This site asks a binder to cover a greasy surface while accommodating the charges beside it. Leucine, isoleucine, methionine and phenylalanine side chains lie close to acidic and basic ones, and burying a charge without a partner can cancel the benefit of nonpolar packing.

The target is the retrovirus-related Pol polyprotein from transposon TNT 1-94, from Araneoidea, or possibly one domain of it: MEFRAHVDKLVGASNWSKWKRQAELLLCHHDVHELISGDRVCPVLAEDATPEVTVLYEKSRKSFMKDDSLAQLVLVGSMDDANVELTATCDSAKSIWEKLLSVYEQSSGQWLDRLMEQFFRSEKDGDDDVVTHIAKLQKNFSELNDELKRVAKITLPELLLMSRIMSTLPSEFFEFKSVWDQSLLRSGQSIS

The starting design is a 64-residue minibinder: MSEFEKLVPKEDAIALRELRAQLGKNIDDPEKAEKIILRIIAYYIKYGGFADLPEGKELIKQAQ

Structure prediction before any mutation:
Amino acid sequence: MEFRAHVDKLVGASNWSKWKRQAELLLCHHDVHELISGDRVCPVLAEDATPEVTVLYEKSRKSFMKDDSLAQLVLVGSMDDANVELTATCDSAKSIWEKLLSVYEQSSGQWLDRLMEQFFRSEKDGDDDVVTHIAKLQKNFSELNDELKRVAKITLPELLLMSRIMSTLPSEFFEFKSVWDQSLLRSGQSIS
Amino acid sequence: MSEFEKLVPKEDAIALRELRAQLGKNIDDPEKAEKIILRIIAYYIKYGGFADLPEGKELIKQAQ
């Protein structure tokens, strides 16, 4: 009976951790995990090898190439088209794995970086009403602060959230923006 | 490609990319991660329109 695990295709950072665990288990099931870990490398023939050593080398290399092809099929067969394209220039299971690690394995740093960019740079979605937009910014700010506290004991002041909200409101809210700007001028100092 | 890197001068975009890479390498070291994160935030404040806010000026100062 073939052991079959349901492996959803890798789509990106959102499912990297789950996909990685499942992909490693499947590679282990096929006895090819050592090709991505580096414990097993492509054989190299010594320049002064005897005929006996050459025969052993050829057998070892053929076995390696067969197993590397299987590992590549497992990895590539469990990716969406974007990730297949991302890894298209890779010529071994190990190089595919290292490429995916370089893009996704730093997901805590990448997640934090995306939260920062989203908070500091996002614009209001044209389809959202203002209440929905503000709620999204508040949620983004809360998630960003949770990660900043966890990683580095940093907390961003609430006035940055208010400033971000005001800077993203549509032009028909000029009066609110003017009151906000005047409040900042009067204070001269941030309030934490 | 970060959209923000396209909005900053080339030299700062290179520095920001290096900081983002260093963040990933140091994400488990709170003291190093703090310094790296503050420097990244300083770029967002400087080029994101927050540089005139007292809170923005304080964060840029902390990043030094």
């Amino acid at each position: 009976m073939e052991f079959r695990a349901h492996v959803d295709k890798l789509v990106g950072a959102s499912n990297w951790s789950k996909w990685k665990r499942q992909a490693e288990l499947l590679l282990c099931h096929h006895d090819v995990h050592e090709l991505i870990s580096g414990d097993r490398v492509c054989p190299v023939l010594a320049e002064d090898a005897t005929p006996e050593v050459t025969v052993l080398y050829e057998k070892s290399r053929k076995s390696f190439m067969k197993d590397d092809s299987l590992a590549q099929l497992v990895l590539v067969g469990s990716m969406d088209d974007a990730n297949v394209e991302l890894t298209a220039t890779c010529d071994s299971a190990k190089s595919i794995w290292e490429k995916l690690l370089s893009v996704y394995e730093q997901s805590s740093g990448q997640w934090l970086d995306r939260l920062m960019e989203q908070f500091f740079r996002s614009e209001k979605d044209g389809d959202d009403d203002v209440v929905t937009h503000i709620a999204k910014l508040q949620k983004n700010f809360s998630e960003l602060n949770d990660e900043l506290k966890r990683v580095a004991k940093i907390t961003l002041p609430e006035l940055l959230l208010m400033s971000r909200i005001m800077s993203t409101l549509p032009s028909e809210f000029f009066e609110f923006k003017s009151v906000w700007d005047q409040s900042l001028l009067r204070s001269g100092q941030s309030i934490s | 490609m970060s959209e923000f890197e396209k909005l900053v001068p080339k030299e700062d975009a290179i520095a920001l990319r290096e900081l983002r890479a260093q963040l990933g390498k140091n994400i488990d070291d709170p003291e190093k991660a703090e310094k790296i994160i503050l420097r990244i935030i300083a770029y967002y404040i400087k080029y994101g329109g927050f540089a005139d806010l007292p809170e923005g000026k304080e964060l840029i100062k902390q990043a030094q």

Nothing here is measured: the structures are predicted, and each mutation's effect is inferred from the computed interface. Every round is compared with the baseline, the best design up to that point.

## Round 1: Y44W+P54L+E55D

With Y44W+P54L+E55D, the modelled interface deteriorates sharply. In the baseline, binder Tyr44 lies against target Met116, Glu117, Phe120 and Arg121, while Pro54 touches target Gln189 and Glu55 rests on Pro157 and Leu159. The variant cannot be placed reliably. A larger ring, a lost proline or a shorter acid could each be responsible, and none is kept.

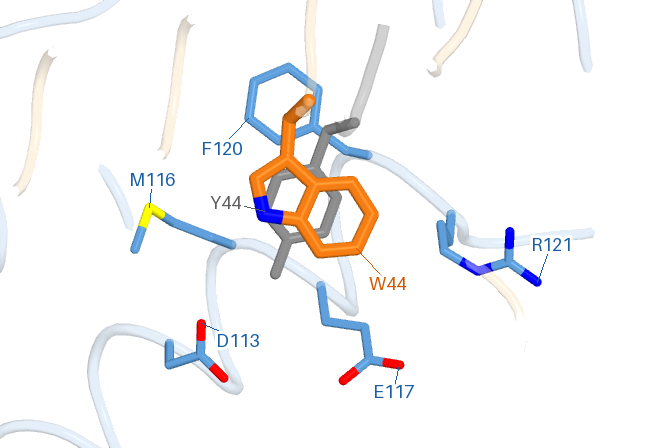
Y44W near target Met116, Glu117, Phe120 and Arg121, with the old side chain gray, the new one orange and target residues blue. Only one of the repeated predictions is pictured each time, with dashes for its possible hydrogen bonds; the text goes by what most predictions agree on, which may be fewer bonds.

## Round 2: R20E

R20E comes out behind in the prediction. Arg20, on the binder's second helix, forms salt bridges with target Asp113 and Glu117, whereas the glutamate variant has no dependable binding mode. Charge reversal probably turns attraction into repulsion, so arginine stays.

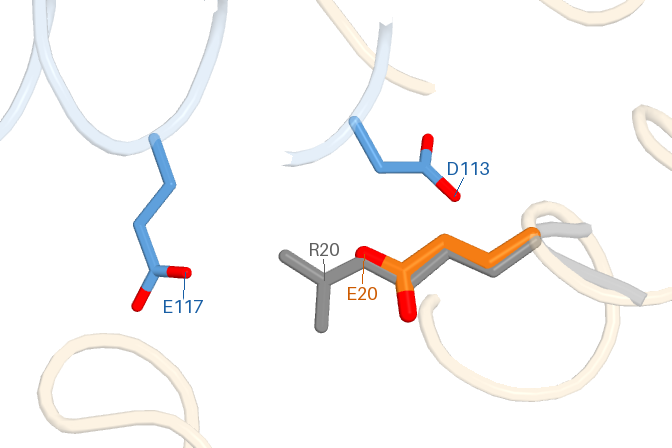
R20E beside target Asp113 and Glu117.

## Round 3: I37L

Predicted affinity increases with I37L, which joins the baseline. Ile37, on the binder's third helix, sits against target Leu112, Leu148 and Ile154. Leucine keeps these partners and adds Met116, while binder Ile41 gains contact with Leu148. Moving the side chain's branch farther from the backbone seems to fit this nonpolar patch better at the same volume.

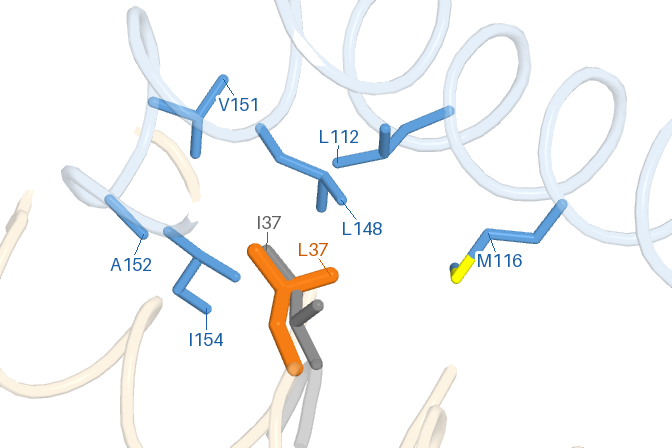
I37L among target Leu112, Met116, Leu148 and Ile154.

## Round 4: L59K

L59K brings a large decrease in predicted affinity and is dropped. Leu59, on the binder's fourth helix, leans on target Pro157, but with lysine the complex has no clear arrangement. A charge may be costly beside this nonpolar ring, or leucine may help hold the binder's own helix in place.

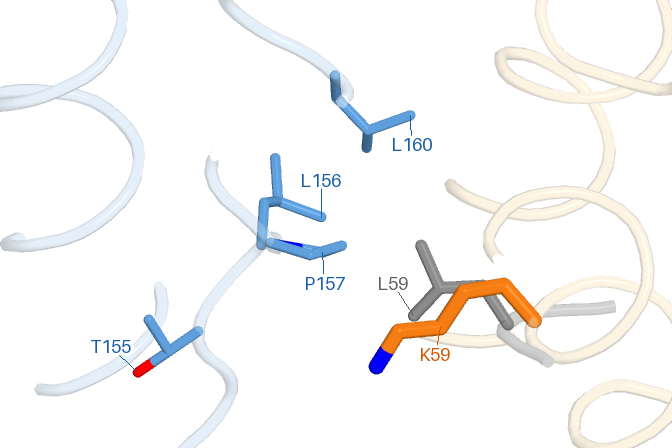
L59K near target Pro157, with the variant overlaid on the earlier design's pose.

## Round 5: E34T

The modelled interface deteriorates with E34T, so glutamate is retained. Both side chains, early in the binder's third helix, touch target Ile154, and the contacts therefore do not explain the loss. Threonine's shorter reach or lower helix propensity might.

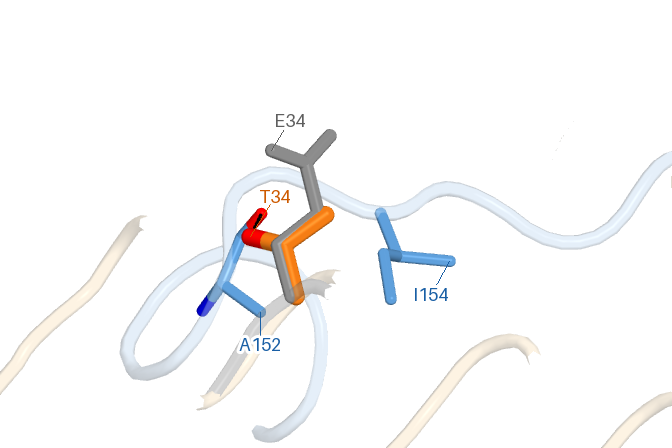
E34T beside target Ala152 and Ile154, with the old binder overlaid on the new pose.

## Round 6: E3K+Y44F+F50N

E3K+Y44F+F50N comes out far behind in the prediction and is discarded. Binder Lys3 makes a backbone hydrogen bond to target Glu117, which Glu3 only grazes, and Phe44 preserves tyrosine's contacts with Met116, Glu117 and Phe120. In the binder's loop, Phe50 covers target Phe120, Leu160, Ser163 and Arg164; asparagine still touches Leu160 and hydrogen-bonds to Ser163, but leaves the others. Binder Gly48 also gains a backbone hydrogen bond to Arg164.

The new hydrogen bonds do not rescue the design. Lost nonpolar cover over Phe120 is a plausible cause, though the missing tyrosine hydroxyl or the new lysine could also matter.

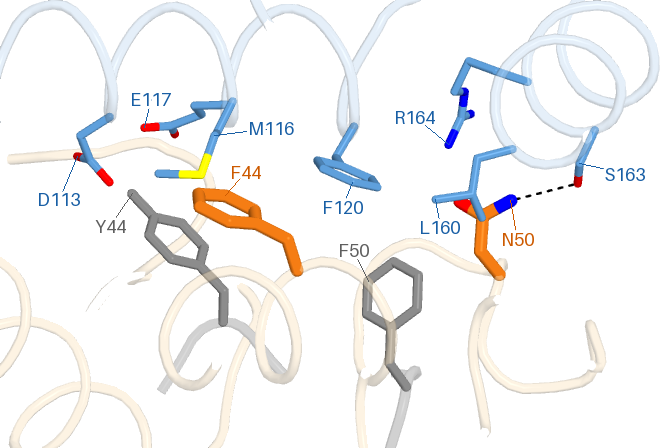
Y44F and F50N near target Met116, Glu117, Phe120, Leu160, Ser163 and Arg164.

## Round 7: E34R

With E34R the modelled interface improves, and the mutation is carried forward. Where binder Glu34 touches only target Ile154, arginine lies along Ala152 and Ile154 and hydrogen-bonds to the backbone of Ala152 and Lys153. Its long side chain probably delivers donors to carbonyls at the end of the target helix. Glutamate lacks such donors, and threonine lacks the reach.

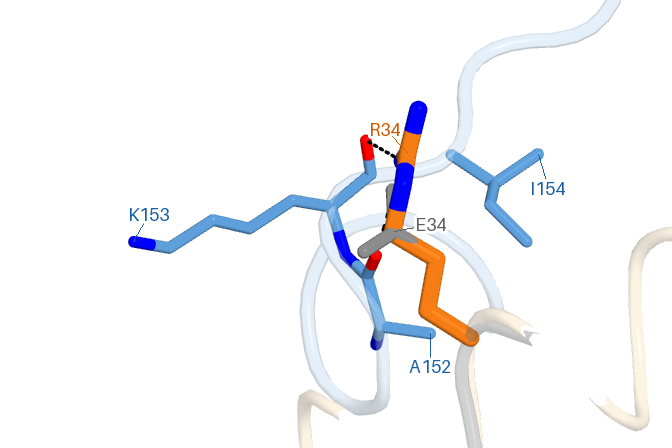
E34R beside target Ala152, Lys153 and Ile154, with the old binder overlaid on the new pose.

## Round 8: I41W

Predicted affinity decreases steeply with I41W. Binder Ile41 nestles among target Met116, Leu148, Ile154 and Leu156, and the tryptophan variant finds no convincing placement. The indole is likely too bulky for this space, so isoleucine remains.

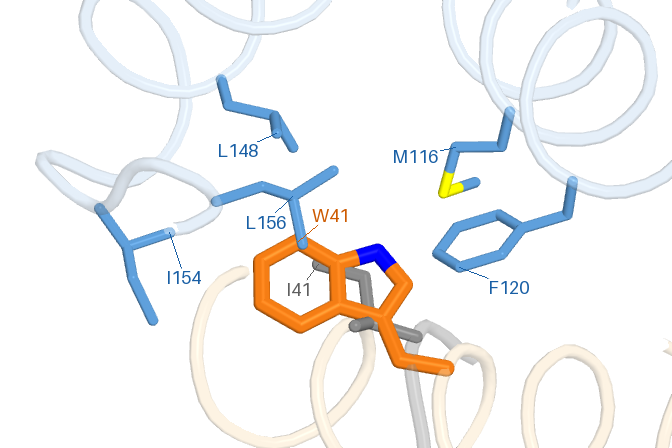
I41W among target Met116, Leu148, Ile154 and Leu156.

## Round 9: L37H+L38F+L59R

Under L37H+L38F+L59R, the modelled interface deteriorates badly, and all three leucines stay. Binder Leu37 fills the patch around target Leu112, Met116, Leu148 and Ile154, Leu38 touches Ile154, and Leu59 meets Pro157. The variant's position is too uncertain to read contacts from. Added polarity, bulk and charge are all suspects; arginine echoes the earlier lysine at 59, but its share cannot be separated.

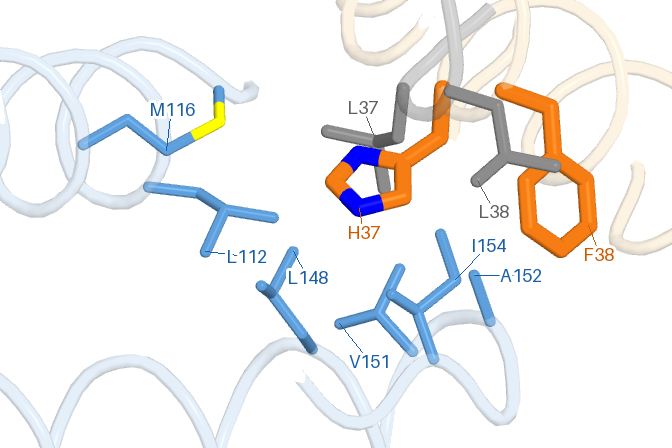
L37H and L38F near target Leu112, Met116, Leu148 and Ile154, with the variant overlaid on the earlier design's pose.

## Round 10: E3D

E3D leaves predicted affinity essentially unchanged and is not adopted. In the current baseline, binder Glu3 has a backbone hydrogen bond to target Glu117, while aspartate makes no consistent contact. That bond appears dispensable.

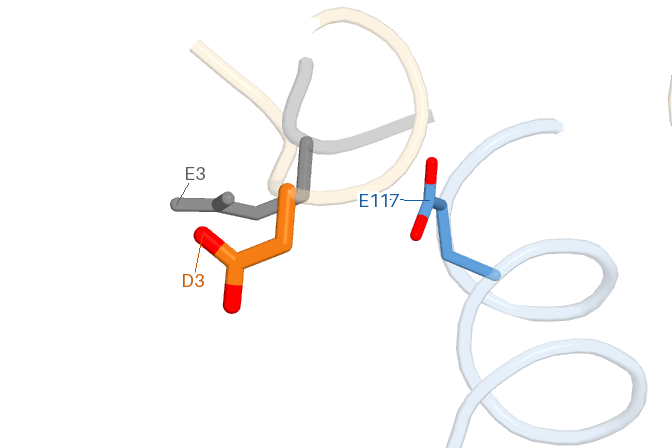
E3D near target Glu117.

## Round 11: R20L

R20L falls far behind in the prediction and is set aside. Leucine cannot reproduce binder Arg20's salt bridges to target Asp113 and Glu117, and no trustworthy complex emerges. Since a neutral replacement also loses, repulsion is unlikely to be the whole story for R20E: the acids seem to need a positive partner.

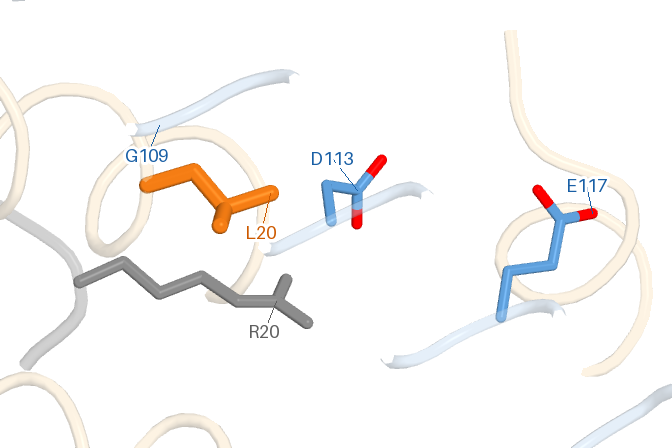
R20L beside target Asp113 and Glu117.

## Round 12: Y44T

Y44T causes a large decrease in predicted affinity, so tyrosine is kept. The ring of binder Tyr44 spans target Met116, Glu117, Phe120 and Arg121, whereas the threonine variant has no well-defined pose. A small hydroxyl-bearing residue presumably cannot cover that surface. The tryptophan and phenylalanine variants also lose, but they carry other mutations, so only this round isolates the position.

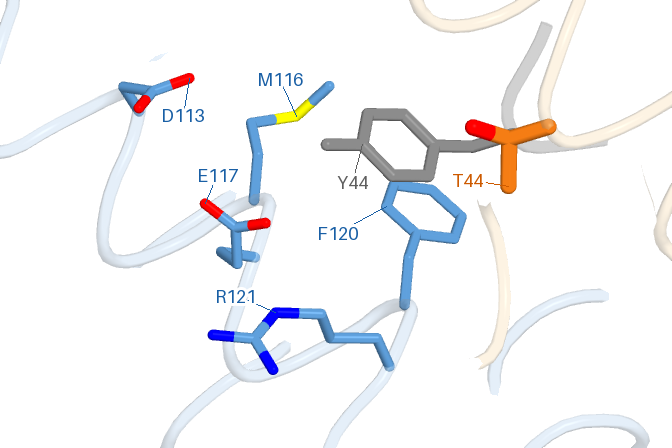
Y44T near target Met116, Glu117, Phe120 and Arg121.

## Round 13: G48N+F50L+L53I

G48N+F50L+L53I comes out ahead in the prediction, and all three enter the baseline. Binder Gly48, at the end of the third helix, only brushes target Arg121, while asparagine hydrogen-bonds to it. Leu50 gives up phenylalanine's contacts with Ser163 and Arg164 but holds Phe120 and Leu160. Ile53 touches target Leu184 as leucine does, and binder Glu3 loses its backbone bond to Glu117.

The gain may reflect adding a polar contact while keeping Phe120 covered, which Asn50 does not do. No single mutation can be credited.

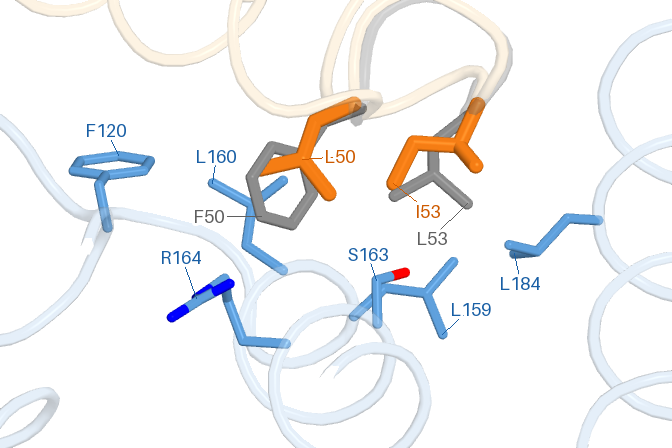
F50L and L53I near target Phe120, Leu160, Ser163, Arg164 and Leu184.

## Round 14: E55R

Predicted affinity decreases with E55R, which is not retained. Glu55, on the binder's fourth helix, rests against target Pro157 and Leu159, whereas arginine keeps no stable contact. The lost packing may explain the result, since no salt bridge to the target is involved.

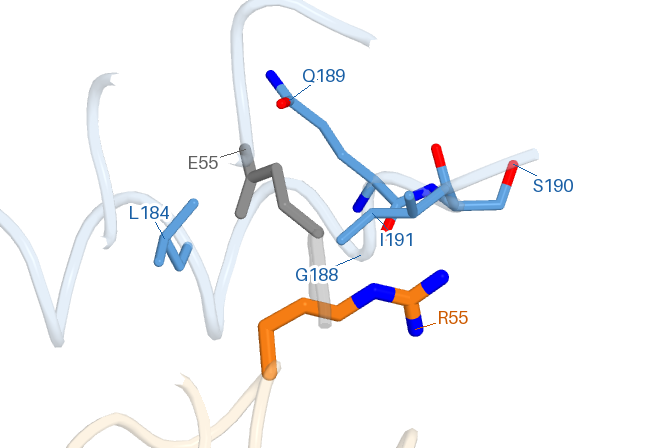
E55R near target Leu184, Gly188 and Gln189, with the old binder overlaid on the new pose.

## Round 15: L59M

L59M comes out about level in the prediction, and leucine stays. Both binder side chains touch target Pro157. Methionine is about as long and flexible as lysine, which suggests that charge is the problem in L59K.

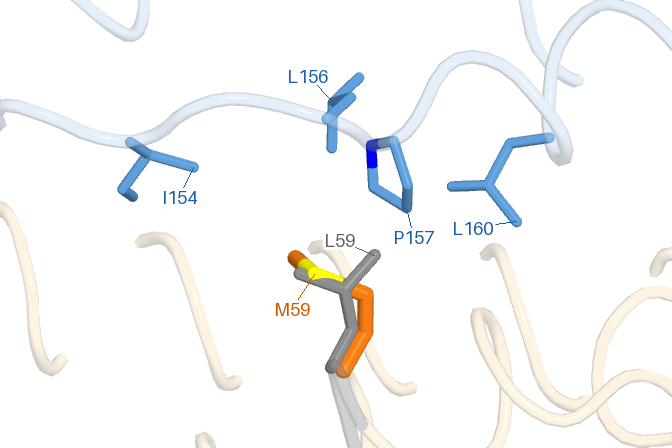
L59M beside target Pro157.

## What this target wants

The best design carries E34R+I37L+G48N+F50L+L53I and comes out far ahead of the start, with a confidently predicted interface: MSEFEKLVPKEDAIALRELRAQLGKNIDDPEKARKILLRIIAYYIKYNGLADIPEGKELIKQAQ

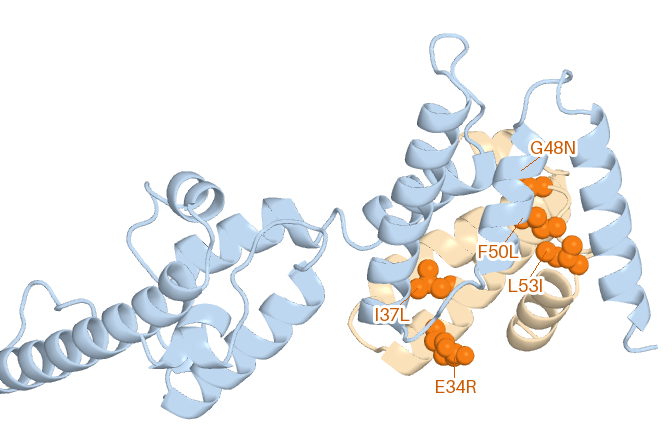
The final complex, with the target pale blue, the binder pale orange and side chains that differ from the start as orange spheres.

The predictions favor an interface centered on the binder's third helix. Leu37 and Ile41 supply medium-sized aliphatic side chains for the target patch around Leu112, Met116, Leu148 and Ile154. Tyr44 lays a ring across target Met116, Phe120 and Arg121, and in the final model it hydrogen-bonds to Glu117. Further along, binder position 59 suits leucine or methionine against Pro157, Glu55 is preferred to arginine, and position 50 probably needs nonpolar cover for Phe120 and Leu160.

Around this core, the predictions favor polar groups with specific partners: binder Arg20 for target Asp113, its salt-bridge partner in the final model, and Arg34 for the backbone of Ala152 and Lys153. Binder Asn48 may help at Arg121, though it is never tested alone. The changes to avoid are removing the positive charge at 20, putting threonine at 34 or 44, crowding 41 with tryptophan, and placing a positive charge at 59.